# Designing a minibinder against a single-stranded DNA-binding protein

The starting design is an 81-residue, three-helix minibinder set against a single-stranded DNA-binding protein from Chitinophagia. All structures here are computed, and every binding outcome is inferred from them rather than measured.

Target: MKAIKNRVQLMGHLGADPDIKIFDATKKLANFKLAVNDRYKNAKGEWLDETQWFNVVAWSKLAVYAEKYLGKGTEVAIEGRLINKSYTDKNAVKRISTDVIVSEILILSKKKEVV

Starting design: SASYEFSLEDMRFAVKVLDKAEDPEVFNNLYAVLQVMYDDLYDDFEEEGEEEYVEEVKRLNKRIEELKKEFEEKQYAEANN

The two are predicted to dock like this:
Amino acid sequence: MKAIKNRVQLMGHLGADPDIKIFDATKKLANFKLAVNDRYKNAKGEWLDETQWFNVVAWSKLAVYAEKYLGKGTEVAIEGRLINKSYTDKNAVKRISTDVIVSEILILSKKKEVV
Amino acid sequence: SASYEFSLEDMRFAVKVLDKAEDPEVFNNLYAVLQVMYDDLYDDFEEEGEEEYVEEVKRLNKRIEELKKEFEEKQYAEANN
Repeated sequence: MKAIKNRVQLMGHLGADPDIKIFDATKKLANFKLAVNDRYKNAKGEWLDETQWFNVVAWSKLAVYAEKYLGKGTEVAIEGRLINKSYTDKNAVKRISTDVIVSEILILSKKKEVV
Repeated sequence: SASYEFSLEDMRFAVKVLDKAEDPEVFNNLYAVLQVMYDDLYDDFEEEGEEEYVEEVKRLNKRIEELKKEFEEKQYAEANN
């Protein structure tokens, strides 16, 4: 990360297996949704849970990594950049989306059965 | 864990893919990745004094914005059929 103007670190779980688009053996895109759960105390002193969903995009060898090692429910920590972009949907409506373009992925949970 | 740093080869390749992309999801995701590539490579090459590479990255970014405009115009036209 050369500049600190745009850096995000998130920790959460994948909502589904990544969606993969392949251009060649290493040039791939992976797209997945990351659920980030957070607890906070309201003005009354009560603890509440909130889940925020982030759209995450990985390129090239990180996409290959995501394809190979990430799946629904995998817990990860990621570092990346937020990109806001506009696009026109299929109903000709202009929309704004926010994506996390990932530069680093760390798997935190390997909840798997042994043998 | 895994990490990745973008290269100029990545940007060149990704612009070629963007030029041919017809799927809006692919286009939009790749466009977002290219915005980060532009920022990283521009800063790196400028700091290193690699003036020729800075100019190439700027030309690629100009092409990216042209492609975005063209793609949005096609999407609008198709939605209104």

The binder's N-terminal loop forms backbone hydrogen bonds with target S103 and I105. Helices 1 and 2 gather around target W59, helix 2 crosses the neighboring strands, and helix 3 reaches target S86 and A92. Each design below makes replacements in the incumbent, the best binder so far.

## Design 1

Problem: What is the predicted binding consequence of A14L?

Solution: Decline, and a large one. In helix 1, leucine touches target W59 as alanine does, but binder L30 loses W59 and binder V26 loses target F23. The larger side chain probably crowds its neighbors. The starting design remains the incumbent.

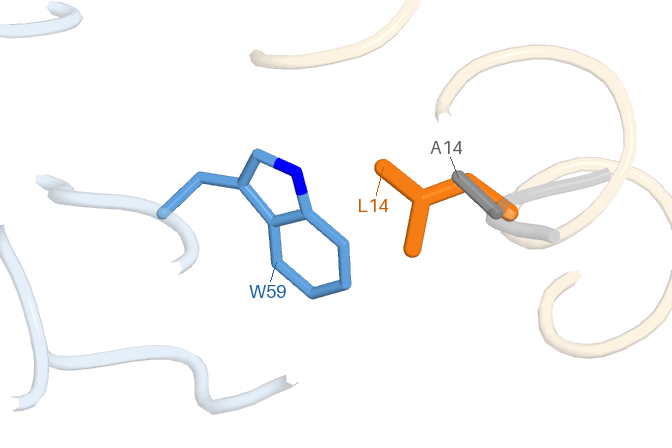
A14L beside target W59, with the old side chain gray, the new one orange and target residues blue. In every panel, a dashed line is a polar contact in that particular model; the text counts only contacts that most of the models share.

## Design 2

Problem: Is predicted binding better after N29L, or not?

Solution: Better, yes. This helix 2 position keeps its contact with target V57 and adds target N31, although binder A32 loses target I101. Leucine plausibly suits the nonpolar valine better than a polar amide does. N29L enters the incumbent.

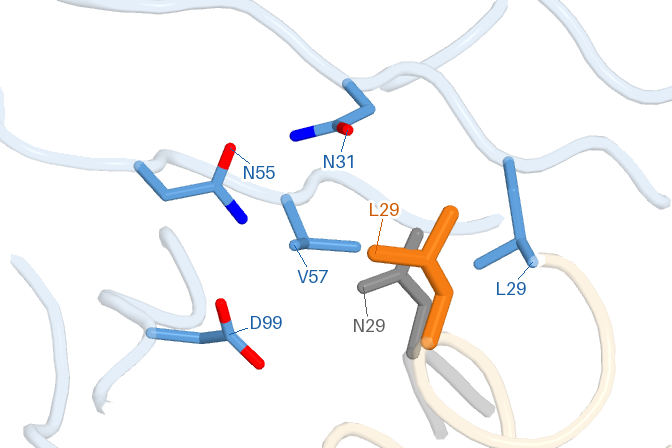
N29L among target L29, N31, N55, V57 and D99.

## Design 3

Problem: Would A32S+Q75V give a stronger or weaker binder?

Solution: Stronger, by prediction. In helix 2, A32 rests against target I83 and K85; serine hydrogen-bonds to target K85 and D99 while touching I83 and I101. In helix 3, Q75 has no steady partner, whereas valine meets target T88. Binder E72 also gains hydrogen bonds to T88 and contact with target Y87. Either replacement could be responsible, and both enter the incumbent.

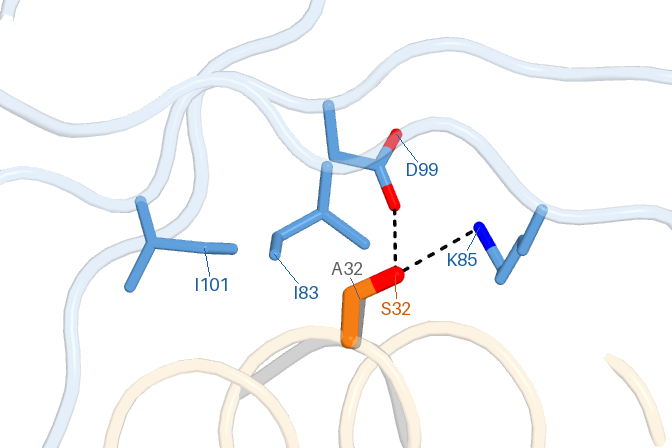
A32S with target I83, K85, D99 and I101.

## Design 4

Problem: Is the E9L version predicted to bind better than the incumbent?

Solution: No, it is a far poorer binder in the model. Leucine cannot keep this helix 1 glutamate's salt bridge with target K27 and finds no steady partner. Binder D10 also loses target W59, and binder Y4 its hydrogen bond to target S60. The charge pair appears to steady the surrounding interface.

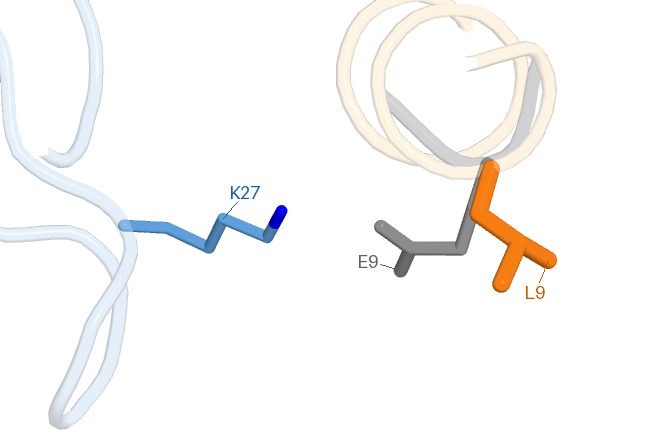
E9L near target K27.

## Design 5

Problem: Might A2D+D23Y be expected to bind more poorly?

Solution: Yes, much poorer binding is expected. Aspartate at binder position 2 keeps the contact with target Y65 and backbone bond to I105, but brings a charge against nonpolar target L62. Binder loop residue D23 grazes target K21; tyrosine has no steady partner. Binder D10 and L30 lose packing against target W59. Neither replacement can be blamed alone.

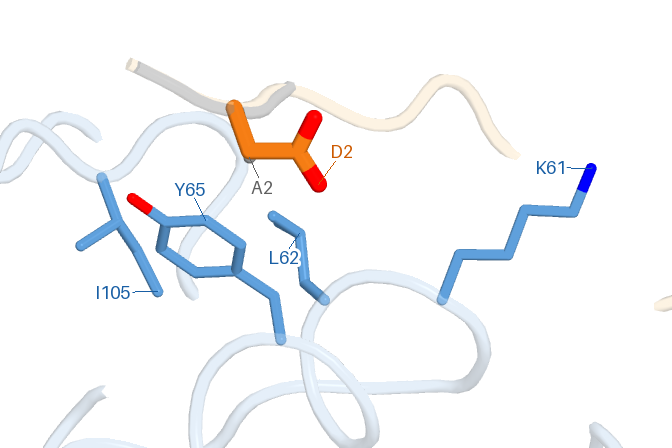
A2D with target K61, L62, Y65 and I105.

## Design 6

Problem: What does Q35A do to predicted binding?

Solution: Nothing. Glutamine and alanine both touch target I83 from helix 2, suggesting that the long polar side chain adds little. The incumbent stays.

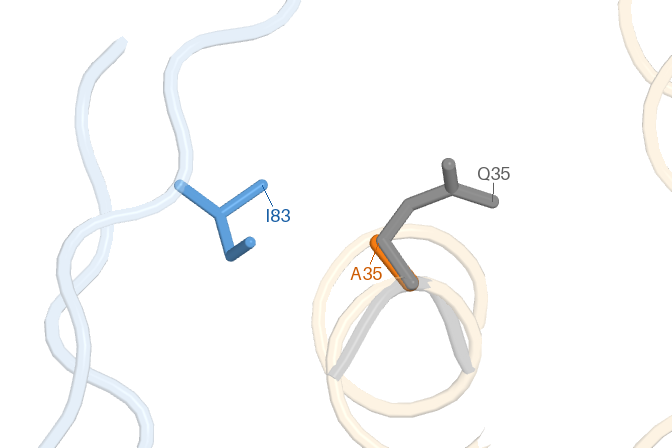
Q35A beside target I83.

## Design 7

Problem: Does S3R improve predicted binding, or not?

Solution: It leaves it about unchanged. Serine in the binder's N-terminal loop already touches target E104, and arginine adds a salt bridge to it. Competition from water may cancel the benefit. The incumbent keeps serine.

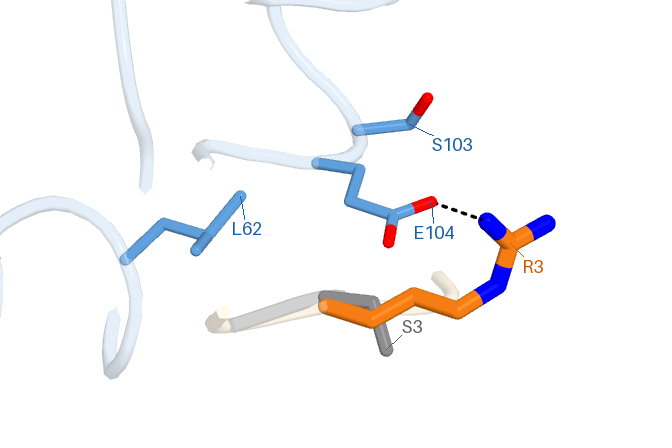
S3R with target L62, S103 and E104.

## Design 8

Problem: Would you call the M37Y variant a stronger or weaker binder?

Solution: Much weaker, as modelled. Methionine in helix 2 lies against target W59, while tyrosine meets target I101 instead. Binder D10 and A14 also lose packing against W59, despite a new salt bridge from binder D23 to target K21. A rigid ring seems unable to fit where flexible methionine does.

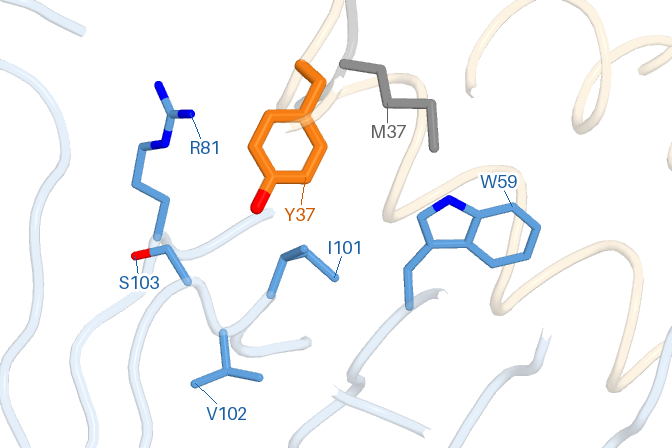
M37Y with target W59, R81, I101, V102 and S103.

## Design 9

Problem: Does E25A make a better binder than the incumbent?

Solution: No, they are predicted to be on par. This helix 2 glutamate pairs with target K21 but sits near the like charge of target D19. Alanine gives up both attraction and repulsion, which may roughly cancel. The incumbent stays.

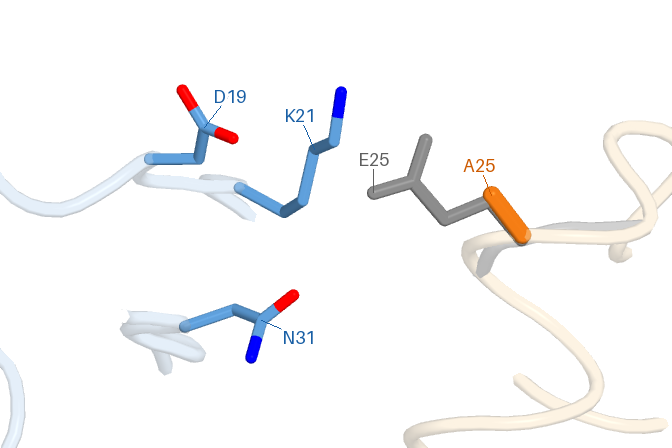
E25A near target D19, K21 and N31.

## Design 10

Problem: Should poorer binding be expected from L30M?

Solution: No, predicted binding is similar. In helix 2, methionine keeps leucine's contacts with target L29 and W59 and adds target F23, while binder A14 loses W59. Either nonpolar chain seems to serve, and the incumbent keeps leucine.

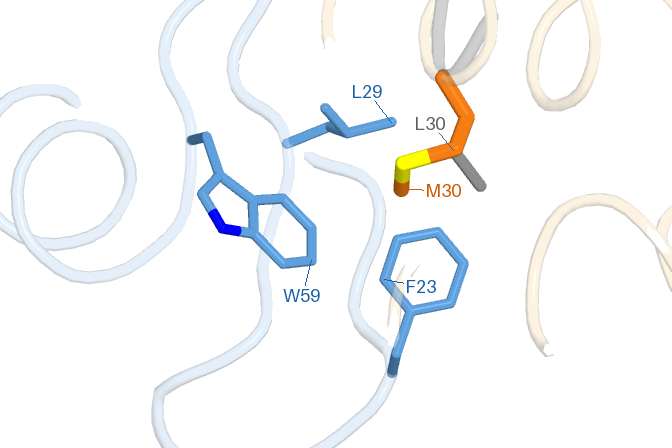
L30M with target F23, L29 and W59.

## Design 11

Problem: What word describes the predicted binding consequence of D10P?

Solution: Decline, a steep one. Aspartate forms a salt bridge with target K27 and a hydrogen bond with target W59. Proline can make neither and may distort helix 1. The variant's placement is too uncertain to tell which matters.

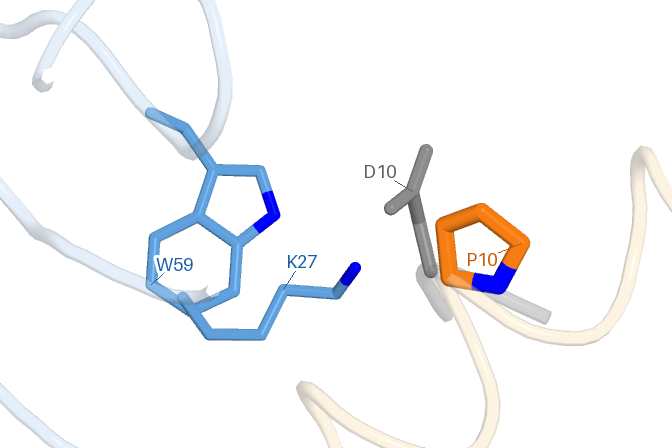
D10P with target K27 and W59.

## Design 12

Problem: After Y76A, is predicted binding better?

Solution: Not better; about the same. Tyrosine in helix 3 touches target A92, and alanine has no steady contact, so that packing appears dispensable. The incumbent stays.

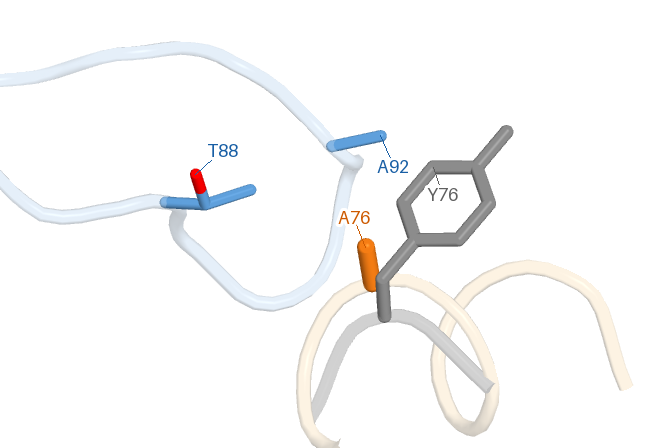
Y76A near target T88 and A92.

## Design 13

Problem: If E25Q+L29N were made, would the binder be stronger or weaker?

Solution: Weaker, the prediction says. Binder position 25 trades its charged neighbors for a hydrogen bond to target N31. Asparagine at binder position 29 also bonds to N31 and still touches target V57, but binder V26 loses target F23. Since N29L helps alone, losing leucine is the likelier cause, though E25Q may contribute.

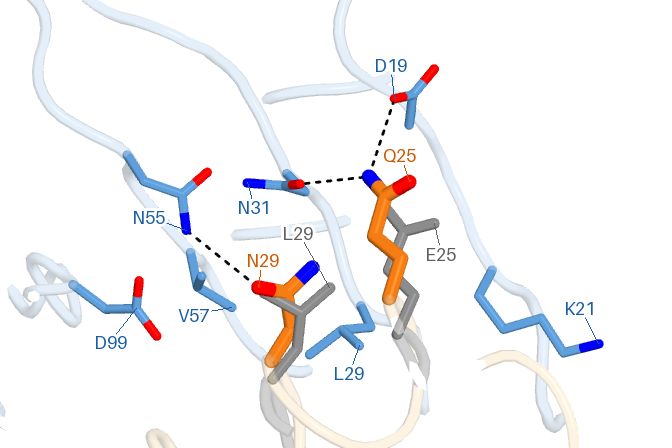
E25Q+L29N with target D19, K21, L29, N31, N55, V57 and D99.

## Design 14

Problem: Compared with the incumbent, is V17T the better binder?

Solution: No, their predicted binding is level. Threonine resembles valine in shape and preserves helix 1's contact with target F23, which binder L30 now also touches. A hydroxyl seems tolerated, but the incumbent stays.

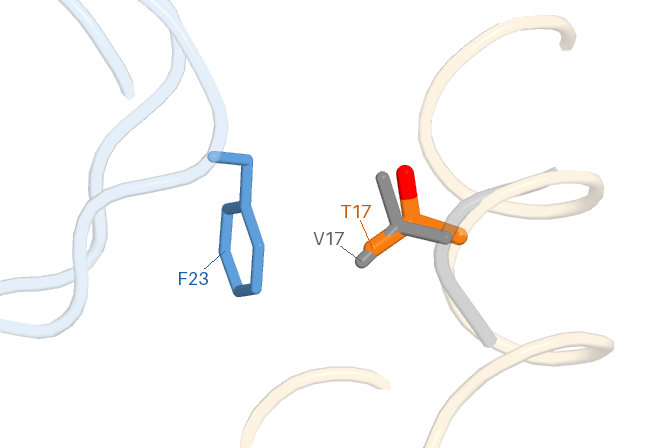
V17T beside target F23.

## Design 15

Problem: Might Q35M+Y76A bind the target more poorly?

Solution: No, it is expected to bind similarly. Methionine touches target I83 just as glutamine does. Alanine gives up tyrosine's contact with target A92 and only grazes target T88. Both binder positions again look permissive, and neither replacement is kept.

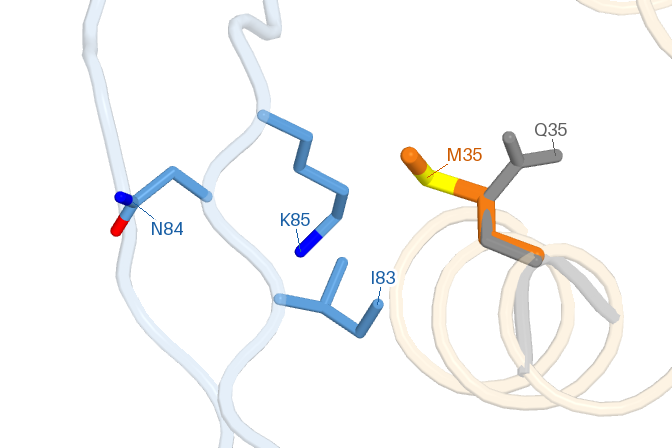
Q35M with target I83, N84 and K85.

## Design 16

Problem: Briefly, what is the predicted effect of D40E+D43L on binding?

Solution: Essentially none. In helix 2, glutamate preserves D40's salt bridge with target R81. Leucine drops D43's bridge with target K5 and merely brushes target K2. That bridge may be expendable, unless the replacements offset each other. The incumbent stays.

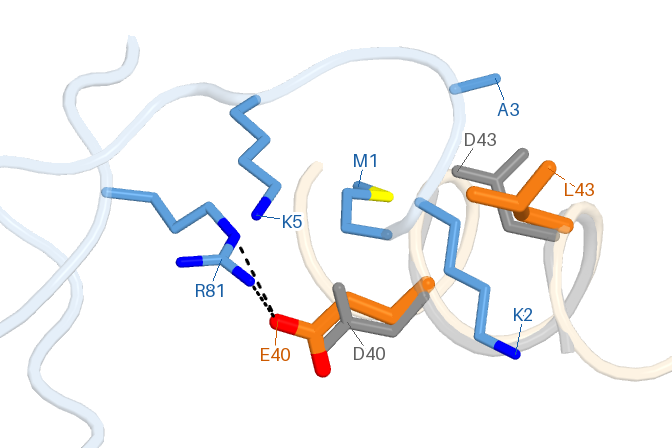
D40E+D43L with target M1, K2, A3, K5 and R81.

## Design 17

Problem: Is binding predicted to be better with Q35V, or not?

Solution: Not better; roughly unchanged. Valine touches target I83, as glutamine, alanine and methionine do, so this contact seems insensitive to size and polarity. The incumbent keeps glutamine.

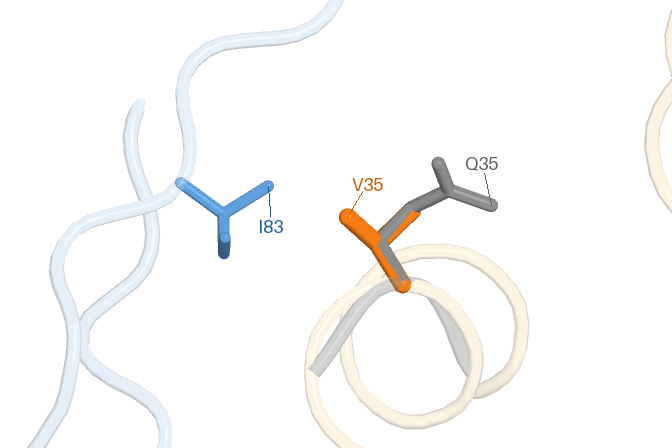
Q35V beside target I83.

## Design 18

Problem: Would S32Y+V36W yield a stronger or weaker binder?

Solution: Far weaker, by prediction. Binder S32 hydrogen-bonds to target K85 and D99, and binder V36 nestles against target R81, I83 and I101. With the aromatic replacements, the binder cannot be placed reliably. They probably overfill this face of helix 2, though either might suffice. The incumbent stays.

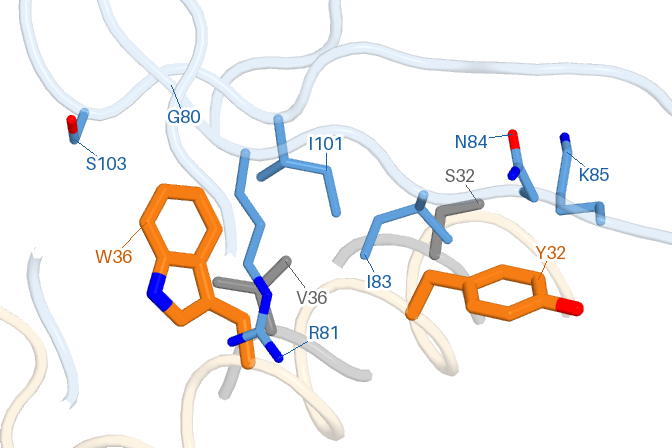
S32Y+V36W with target G80, R81, I83, N84, K85, I101 and S103.

## The final design

The best design overall is design 3, carrying N29L+A32S+Q75V. It is predicted to bind far better than the start, and its interface is modelled with confidence.

Final design: SASYEFSLEDMRFAVKVLDKAEDPEVFNLLYSVLQVMYDDLYDDFEEEGEEEYVEEVKRLNKRIEELKKEFEEKVYAEANN

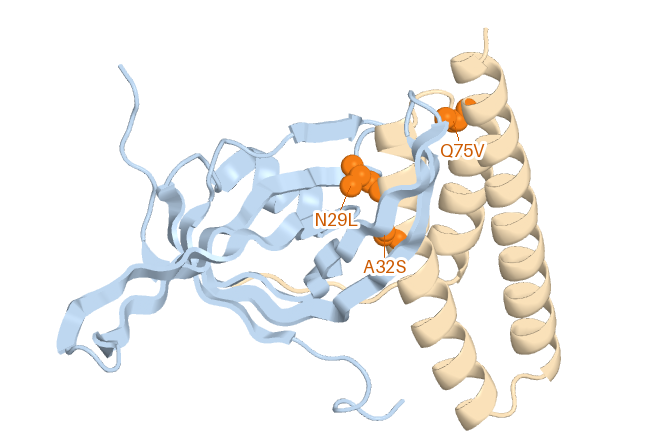
The final complex, with the target pale blue, the binder pale orange and side chains that differ from the start as orange spheres.

## What this target wants

The predictions favor a close fit around target W59: a small residue at binder position 14, leucine or methionine at 30, and methionine at 37. Binder Y4, F6, F13 and V33 also line this site but are untested. Acidic binder E9 and D10 are favored opposite target K27, as is leucine at binder position 29 against target V57.

Binder S32, a small hydrogen-bonding residue near target K85 and D99, and binder V75, a nonpolar partner for target T88, are favored as a pair. Binder positions 3, 17, 25, 35 and 76 tolerate the single replacements tried.

The predictions argue against added bulk at binder positions 14 and 37, leucine at 9, proline at 10, and the combinations S32Y+V36W and A2D+D23Y. They reward fit around the central tryptophan, while an extra salt bridge or hydrogen bond does not guarantee a gain.